User: The target is a plasmid stabilization protein from Planctomycetia, possibly a single domain of it: MKPTTLHEDAEAELCQALEYYAGQRPGLDGEFRREFEEALKRIRENPLTYAVEDDDGVRYCPLRRFPYTLVYVDLNDCVWVAAMAHQHRRPRYWAIRRPSV

The starting binder is an antibody Fv: VH: DVQLQESGPSLVKPSQTLSLTCSVTGDSITRDFWSWIRKFPGNRLEYMGFVSSGGFALYNPSLKSRISITRDTSKNQYYLDLNSVTTEDTATYYCANWGFDYWGQGTLVTVSA VL: DIVLTQSPATLSVTPGNSVSLSCRASQSVGEDLHWYQQKSHESPRLLIKYANQLQSGIPSRFSGSGSGTDFTLSINSVETEDFGMYFCQQVYNSASTFGGGTKLEIK

Structure prediction before any mutation:
């Protein structure tokens, strides 16, 4: 399996979601983390599982029980996660994000 | 292969700040989140918290008022600061990644006058 | 805090026999439980994630089962390298906690 790398704003979105769910109900942050880890595992094991929706190589891996989607690109040497996108954010708000060199 | 190595003082006086460094080799710390765990005398383990490569940290609520976990991506290191220590903070401190696949060897820190 | 109670505290076994180690949580943690092995002077080694997910490089004689409050780590046909401490950890919430451990030793 090739490594995954998150854009720093995707990391912020993940950590903000974890903090939010920790404040809502005991254990909900753990449930969110587990779904995130399961989603990362799916896209690492088979990055092509989700189809490219547009011409830019971007793919979308939704979480099952949470209103978040992993927005990612399958690069040669890693799976790059551009966003942990909440379903109510404006479409493609992450589109200016670029992988680090 | 990813390797983690803790470093810092082995003896700290009560009321001071315990400061440790975890040096990561074999991969960039930007590719994971990084945790601190400690093991007290008597084999009790405690999860302390983690930091992302972007500097977001989340802490065990029991430590939230005294703990800071930070990182320096240019040095490929992350850090633990634990303020206002007492003898109850005597433990072996481990660095580990967020998924717990990689652990450092651990460093014993004794808090005593 | 969620208390994890591991039993027995010490388990003596002859190599070749099978054993089960118990971890009981004070409240339900779903499947959010990990198992570790720690030998003397070594760091913990992750064996099982999320109750039953055997980690890469861990021998298939190890398995995990359970959910809610009752969890079991099973070792089929114990080998001499399996002796040491075993810990469970709940990752159900940010106040993650560990069990007190079970020492597996030669009979």
């Amino acid at each position: 399996m090739k490594p995954t790398t998150l854009h720093e704003d995707a990391e912020a979105e993940l950590c903000q979601a974890l903090e939010y769910y920790a404040g809502q109900r005991p254990g909900l942050d753990g449930e969110f983390r587990r779904e995130f880890e399961e989603a990362l595992k799916r896209i690492r094991e088979n990055p092509l599982t989700y189809a490219v929706e547009d011409d830019d190589g971007v793919r979308y891996c939704p979480l099952r029980r949470f209103p978040y989607t992993l927005v990612y690109v399958d690069l040669n040497d890693c799976v790059w996660v551009a966003a942990m996108a909440h379903q109510h954010r404006r479409p493609r708000y992450w589109a200016i994000r670029r992988p680090s060199v | 292969d990813v390797q983690l190595q803790e470093s810092g003082p082995s003896l700290v006086k009560p009321s001071q700040t315990l400061s440790l460094t975890c040096s990561v080799t074999g991969d960039s710390i930007t590719r994971d989140f990084w945790s601190w765990i400690r093991k007290f005398p008597g084999n009790r383990l405690e999860y302390m918290g983690f930091v992302s490569s972007g500097g977001f940290a989340l802490y065990n609520p029991s430590l939230k008022s005294r703990i800071s976990i930070t990182r320096d991506t240019s040095k490929n290191q992350y850090y633990l600061d634990l303020n206002s220590v007492t003898t109850e903070d005597t433990a072996t401190y481990y660095c580990a990644n967020w998924g717990f696949d990689y652990w450092g060897q651990g460093t014993l820190v004794t808090v005593s006058a | 805090d969620i208390v994890l109670t591991q039993s027995p505290a010490t388990l003596s076994v002859t190599p070749g026999n099978s054993v089960s180690l118990s971890c009981r949580a004070s409240q339900s943690v779903g499947e959010d439980l990990h198992w570790y092995q720690q030998k003397s002077h070594e760091s913990p080694r992750l064996l099982i994630k999320y109750a039953n997910q055997l980690q890469s490089g861990i021998p298939s004689r190890f398995s995990g089962s359970g959910s809610g409050t009752d969890f079991t780590l099973s070792i089929n046909s114990v080998e001499t390298e399996d002796f040491g401490m075993y810990f469970c950890q709940q990752v159900y919430n940010s106040a993650s906690t560990f069990g007190g451990g079970t020492k597996l030793e030669i009979k």

Where is the site?

Expert: It lies mainly on the target's helices, mixing charged Glu11, Arg34 and Glu37 with nonpolar Leu14, Cys15 and Leu18. Numbering is sequential along each chain. Every structure and binding verdict here comes from computation, not experiment.

User: Each trial modifies the incumbent, the best design so far. Is light-chain Tyr92Asn predicted to bind the target less well?

Expert: No, better binding is predicted, and the mutation is kept. This CDR-L3 position loses its contacts with target Pro26 but still meets Gly27 and the Gly30 backbone. Elsewhere, light-chain Lys49 gains a salt bridge to target Glu37, while heavy-chain Phe50 and Ser53 lose contacts, so the cause is unclear.

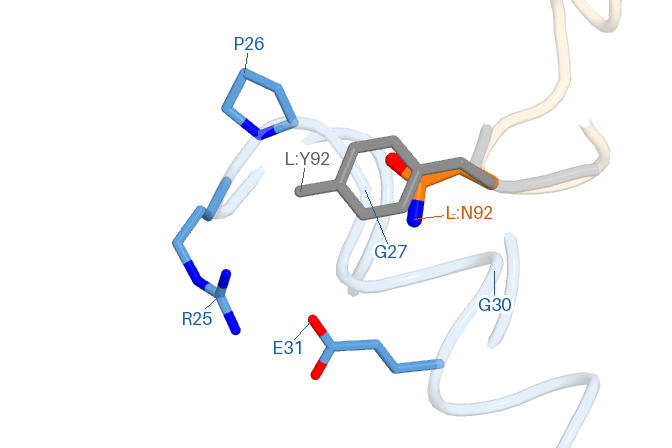
Light-chain Tyr92Asn near target Pro26, Gly27 and Gly30, with the old side chain gray, the new orange and target residues blue. Dashes in these pictures mark polar contacts in a single prediction; the description keeps to bonds found in a majority of the models.

User: What is the expected affinity change for heavy-chain Phe33Pro?

Expert: A large predicted decrease, with no reliable pose. The CDR-H1 phenylalanine rests against target Glu11 and Leu14; proline removes that aromatic surface and may distort the backbone.

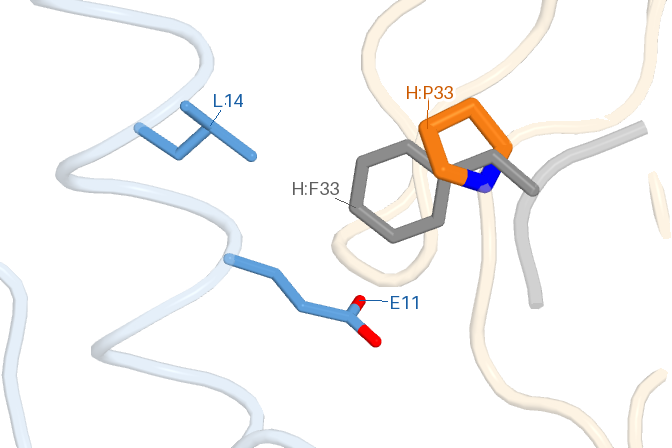
Heavy-chain Phe33Pro, overlaid on the earlier design's pose, with target Glu11 and Leu14.

User: Would you expect heavy-chain Ser53Leu to help engagement?

Expert: No, it should hinder it greatly. This CDR-H2 serine hydrogen-bonds to target Glu11. Leucine offers only a backbone bond, probably leaving the carboxylate less well satisfied.

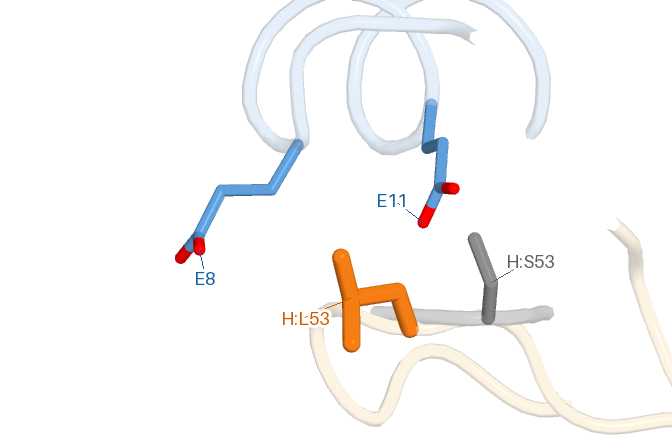
Heavy-chain Ser53Leu with target Glu8 and Glu11.

User: If built, would heavy-chain Phe33Tyr beat the incumbent?

Expert: Probably not; it is predicted to fall short. Tyrosine still lies against target Glu11 and Leu14, though the light-chain Lys49 salt bridge disappears. The added hydroxyl may suit this nonpolar spot poorly.

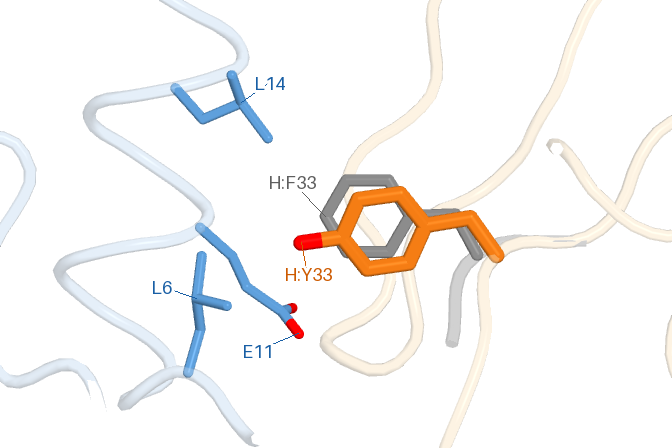
Heavy-chain Phe33Tyr with target Leu6, Glu11 and Leu14.

User: Does heavy-chain Ser52Lys/Ser53Lys weaken or strengthen the modelled grip?

Expert: It weakens the predicted grip sharply, leaving no dependable pose. Both serines hydrogen-bond to target Glu11. Lysines complement its charge but may be too long here; their separate effects are unknown.

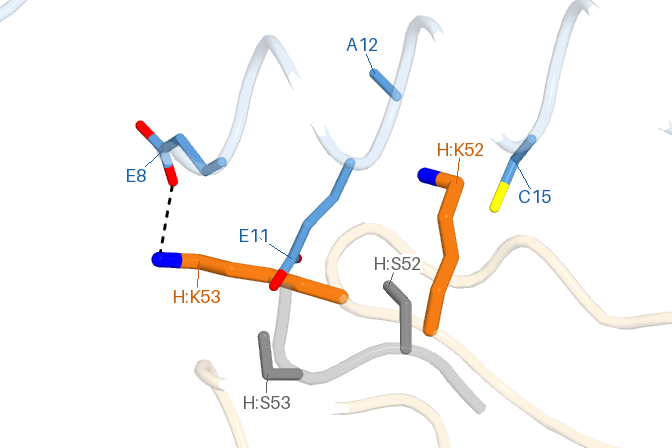
Heavy-chain Ser52Lys/Ser53Lys with target Glu8, Glu11, Ala12 and Cys15.

User: Does light-chain Gly30Ser outperform the incumbent?

Expert: Yes, in the predictions, and it is carried forward. The CDR-L1 glycine has no lasting contact, whereas serine hydrogen-bonds to target Arg34, plausibly helping to hold that flexible side chain. Heavy-chain Phe50 also regains target Cys15.

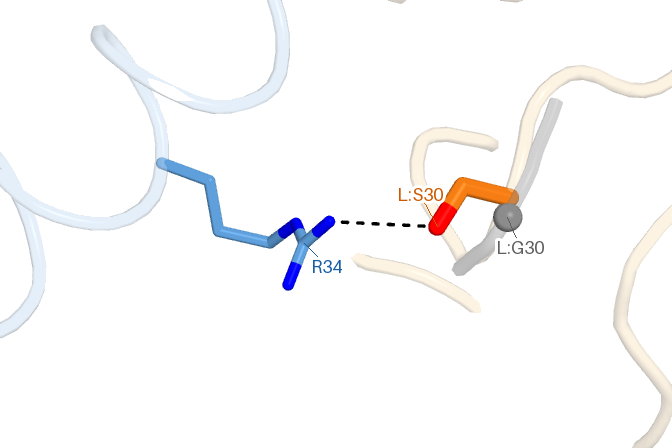
Light-chain Gly30Ser with target Arg34.

User: On this incumbent, is heavy-chain Ser53Leu expected to bind less well?

Expert: Yes, much weaker binding is predicted again. Leucine now packs against target Glu11 and bonds through its backbone, but this apparently cannot replace the serine hydroxyl.

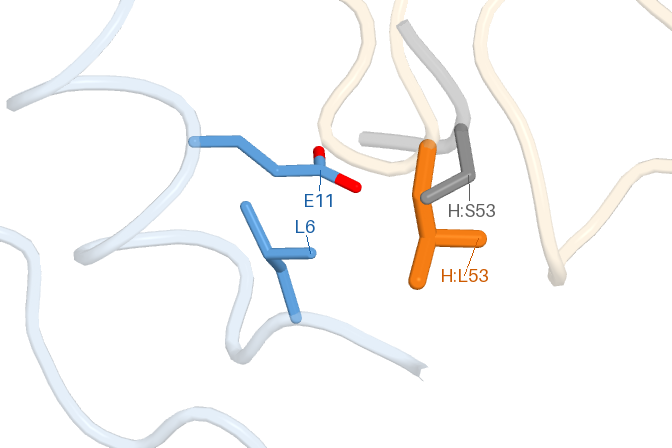
Heavy-chain Ser53Leu with target Leu6 and Glu11.

User: What affinity change is expected for heavy-chain Leu58Ile?

Expert: A predicted increase, so it joins the incumbent. Both residues at this CDR-H2 position touch target Leu18 and Glu19. Isoleucine's branching may fit the helix better, but the contacts do not settle that.

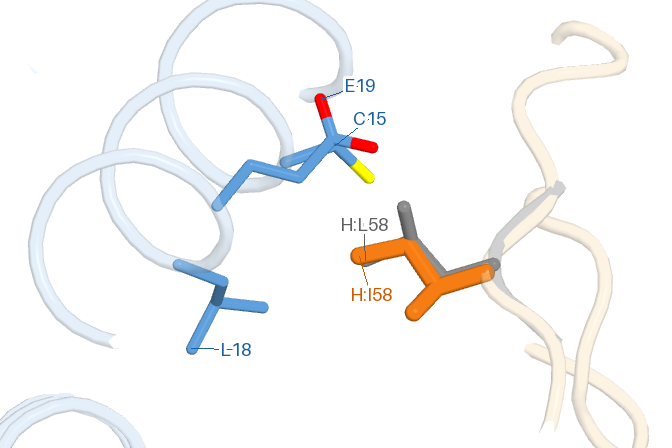
Heavy-chain Leu58Ile with target Cys15, Leu18 and Glu19.

User: Would you expect heavy-chain Arg31Tyr/Gly54Ala to help?

Expert: Yes, it should help, and both are kept. In CDR-H1, tyrosine packs on target Pro3 and Thr5, as arginine does. In CDR-H2, alanine retains the backbone bond to target Glu11 and adds packing against Glu8 and Glu11. Heavy-chain Phe56 gains target Glu11, while heavy-chain Trp98 loses target Leu18. Neither mutation can be credited alone.

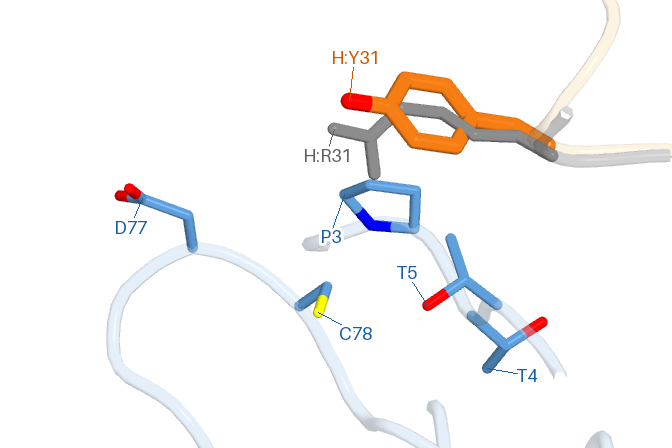
Heavy-chain Arg31Tyr with target Pro3, Thr4 and Thr5.

User: If built, would heavy-chain Trp98Tyr beat the incumbent?

Expert: Probably not; weaker binding is predicted. The CDR-H3 tryptophan packs against target Arg33 and Phe36. Tyrosine adds a hydrogen bond to Arg33 but trades Phe36 for Glu37, suggesting that the nonpolar contact matters more.

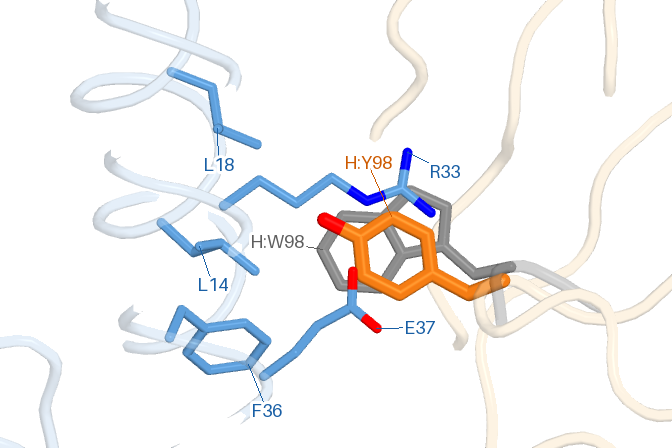
Heavy-chain Trp98Tyr with target Arg33, Phe36 and Glu37.

User: Does heavy-chain Trp98Phe weaken or strengthen the modelled grip?

Expert: Neither; the predicted grip is essentially unchanged, and tryptophan stays. Phenylalanine preserves the contacts with target Arg33 and Phe36 and adds Glu37. A smaller ring seems sufficient if it still reaches Phe36.

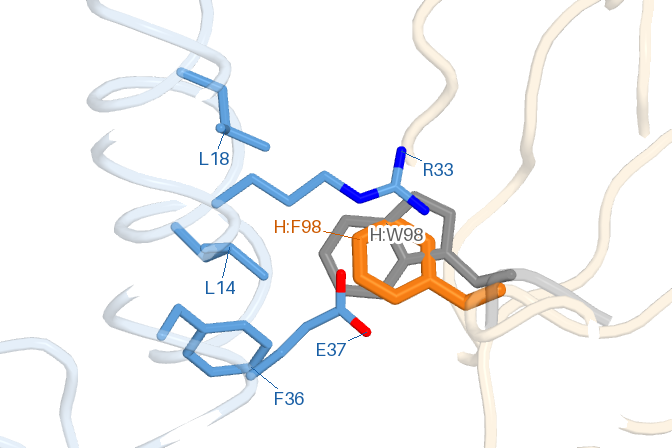
Heavy-chain Trp98Phe with target Arg33, Phe36 and Glu37.

User: Does heavy-chain Phe56Met/light-chain Glu31Asp outperform the incumbent?

Expert: No, it is predicted to do far worse. In CDR-H2, methionine keeps target Glu11 and Ala12 but loses Cys15. In CDR-L1, the shorter aspartate keeps the salt bridge to target Arg34 but no longer packs against it. Heavy-chain Phe50 and light-chain Ser30 and Lys49 also lose contacts. Either mutation could be responsible.

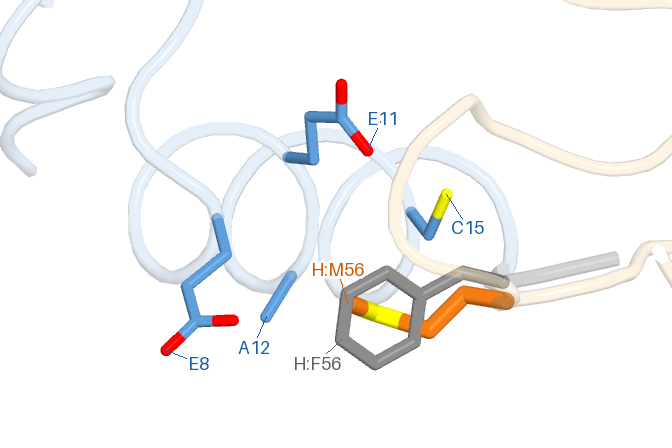
Heavy-chain Phe56Met with target Glu11, Ala12 and Cys15.

User: Is light-chain Ser30Tyr predicted to bind less well than the incumbent?

Expert: Yes, weaker binding is predicted. Tyrosine leans on target Glu31 and gives up the hydrogen bond to Arg34, probably because its hydroxyl sits too far out.

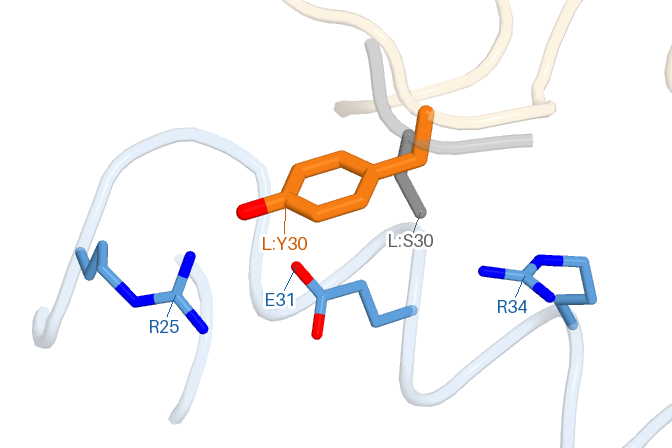
Light-chain Ser30Tyr with target Arg25, Glu31 and Arg34.

User: What is the expected affinity change for heavy-chain Phe50Tyr?

Expert: A large predicted decrease. The CDR-H2 phenylalanine rests on target Cys15, whereas tyrosine only grazes Leu18. Heavy-chain Ile58 also loses target Cys15 and Glu19, so the hydroxyl may disrupt a snug nonpolar cluster.

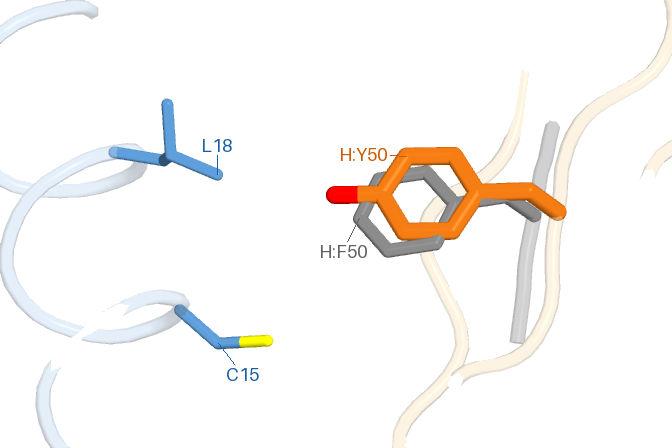
Heavy-chain Phe50Tyr with target Cys15 and Leu18.

User: Would you expect heavy-chain Phe33Ala/light-chain Glu31Gly to help?

Expert: No, it should hinder engagement severely, and no trustworthy pose emerges. The pair removes both the ring against target Glu11 and Leu14 and a salt bridge to target Arg34. The two effects cannot be separated.

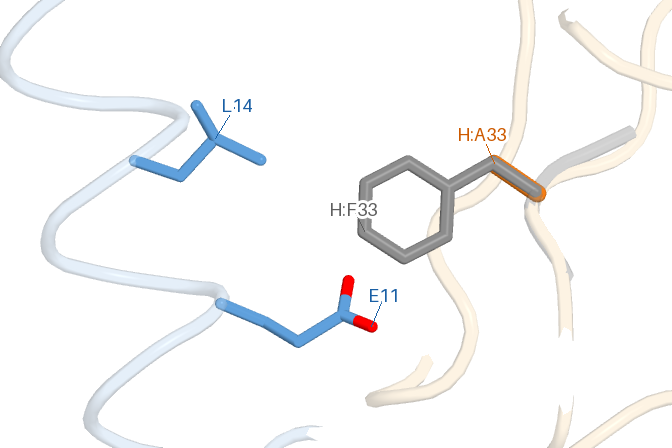
Heavy-chain Phe33Ala with target Glu11 and Leu14.

User: If built, would light-chain Tyr50Thr beat the incumbent?

Expert: Probably not; it is predicted to fall far short. The CDR-L2 tyrosine packs against target Arg34 and Glu37 and hydrogen-bonds to the latter. Threonine seems too short to hold either, and the neighboring light-chain Lys49 salt bridge goes too.

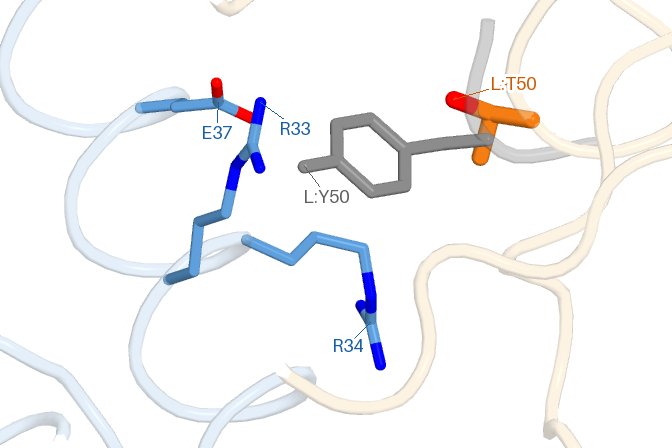
Light-chain Tyr50Thr with target Arg33, Arg34 and Glu37.

User: Does heavy-chain Ile58Tyr/light-chain Ser30Gln weaken or strengthen the predicted grip?

Expert: The modelled grip weakens greatly. Glutamine hydrogen-bonds to target Glu31 and Arg34, but tyrosine loses isoleucine's hold on target Cys15, Leu18 and Glu19. The lost packing may outweigh the polar gain, though other contacts shift and neither mutation is tested alone.

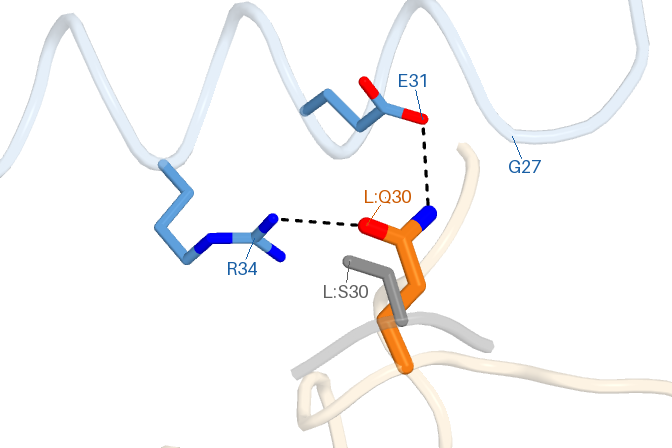
Light-chain Ser30Gln with target Gly27, Glu31 and Arg34.

User: Does heavy-chain Ser52Val outperform the incumbent?

Expert: No, they are predicted to perform alike, so serine stays. Valine trades the hydrogen bond to target Glu11 for packing against Glu11 and Cys15, which may compensate, though heavy-chain Phe50 loses that cysteine.

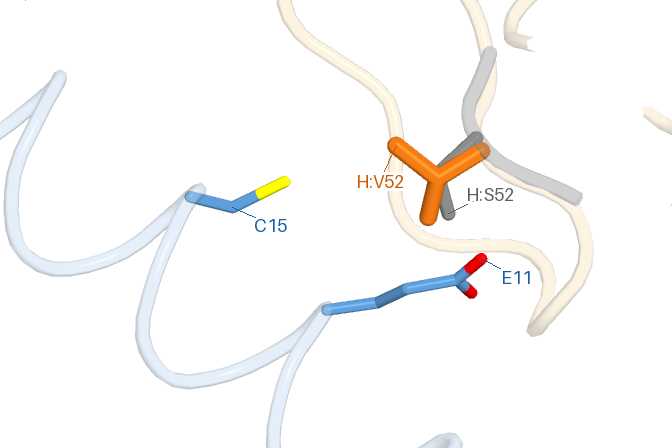
Heavy-chain Ser52Val with target Glu11 and Cys15.

User: Which design is best overall?

Expert: The one carrying heavy-chain Arg31Tyr/Gly54Ala/Leu58Ile and light-chain Gly30Ser/Tyr92Asn, predicted with a confident interface to bind far better than the start: VH: DVQLQESGPSLVKPSQTLSLTCSVTGDSITYDFWSWIRKFPGNRLEYMGFVSSAGFAIYNPSLKSRISITRDTSKNQYYLDLNSVTTEDTATYYCANWGFDYWGQGTLVTVSA VL: DIVLTQSPATLSVTPGNSVSLSCRASQSVSEDLHWYQQKSHESPRLLIKYANQLQSGIPSRFSGSGSGTDFTLSINSVETEDFGMYFCQQVNNSASTFGGGTKLEIK

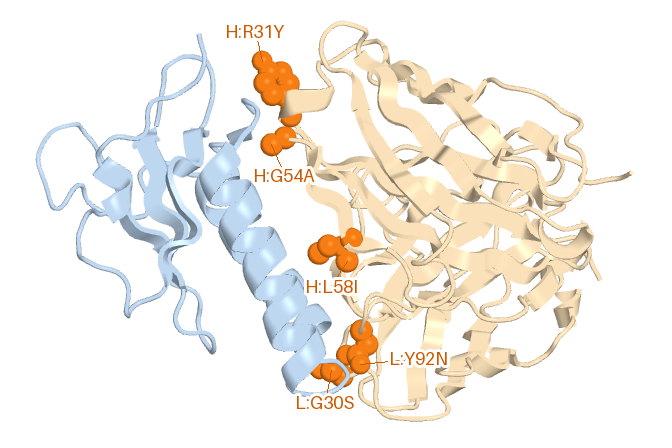
The final complex, with the target pale blue, the binder pale orange and side chains that differ from the start as orange spheres.

User: What does this target want from a binder?

Expert: Around target Glu11, the predictions favor a compact CDR-H2, with a hydroxyl at heavy-chain 53 and either serine or valine at 52. Along target Leu14, Cys15 and Leu18, they favor nonpolar packing from heavy-chain Phe33, Phe50 and Ile58, with Phe56 alongside. Target Phe36 suits tryptophan or phenylalanine at heavy-chain 98. Heavy-chain Tyr31 and Ala54 are supported only as a pair.

Target Arg34 and Glu37 favor polar partners: light-chain Ser30, Glu31 and Asp32 for the arginine, and light-chain Lys49 and Tyr50 for the glutamate. Asparagine is preferred to tyrosine at light-chain 92.

The predictions argue against tyrosine at heavy-chain 33, 50 or 98, proline at 33, leucine at 53 and paired lysines at 52 and 53. They also disfavor tyrosine at light-chain 30 and shortening light-chain Tyr50 to threonine.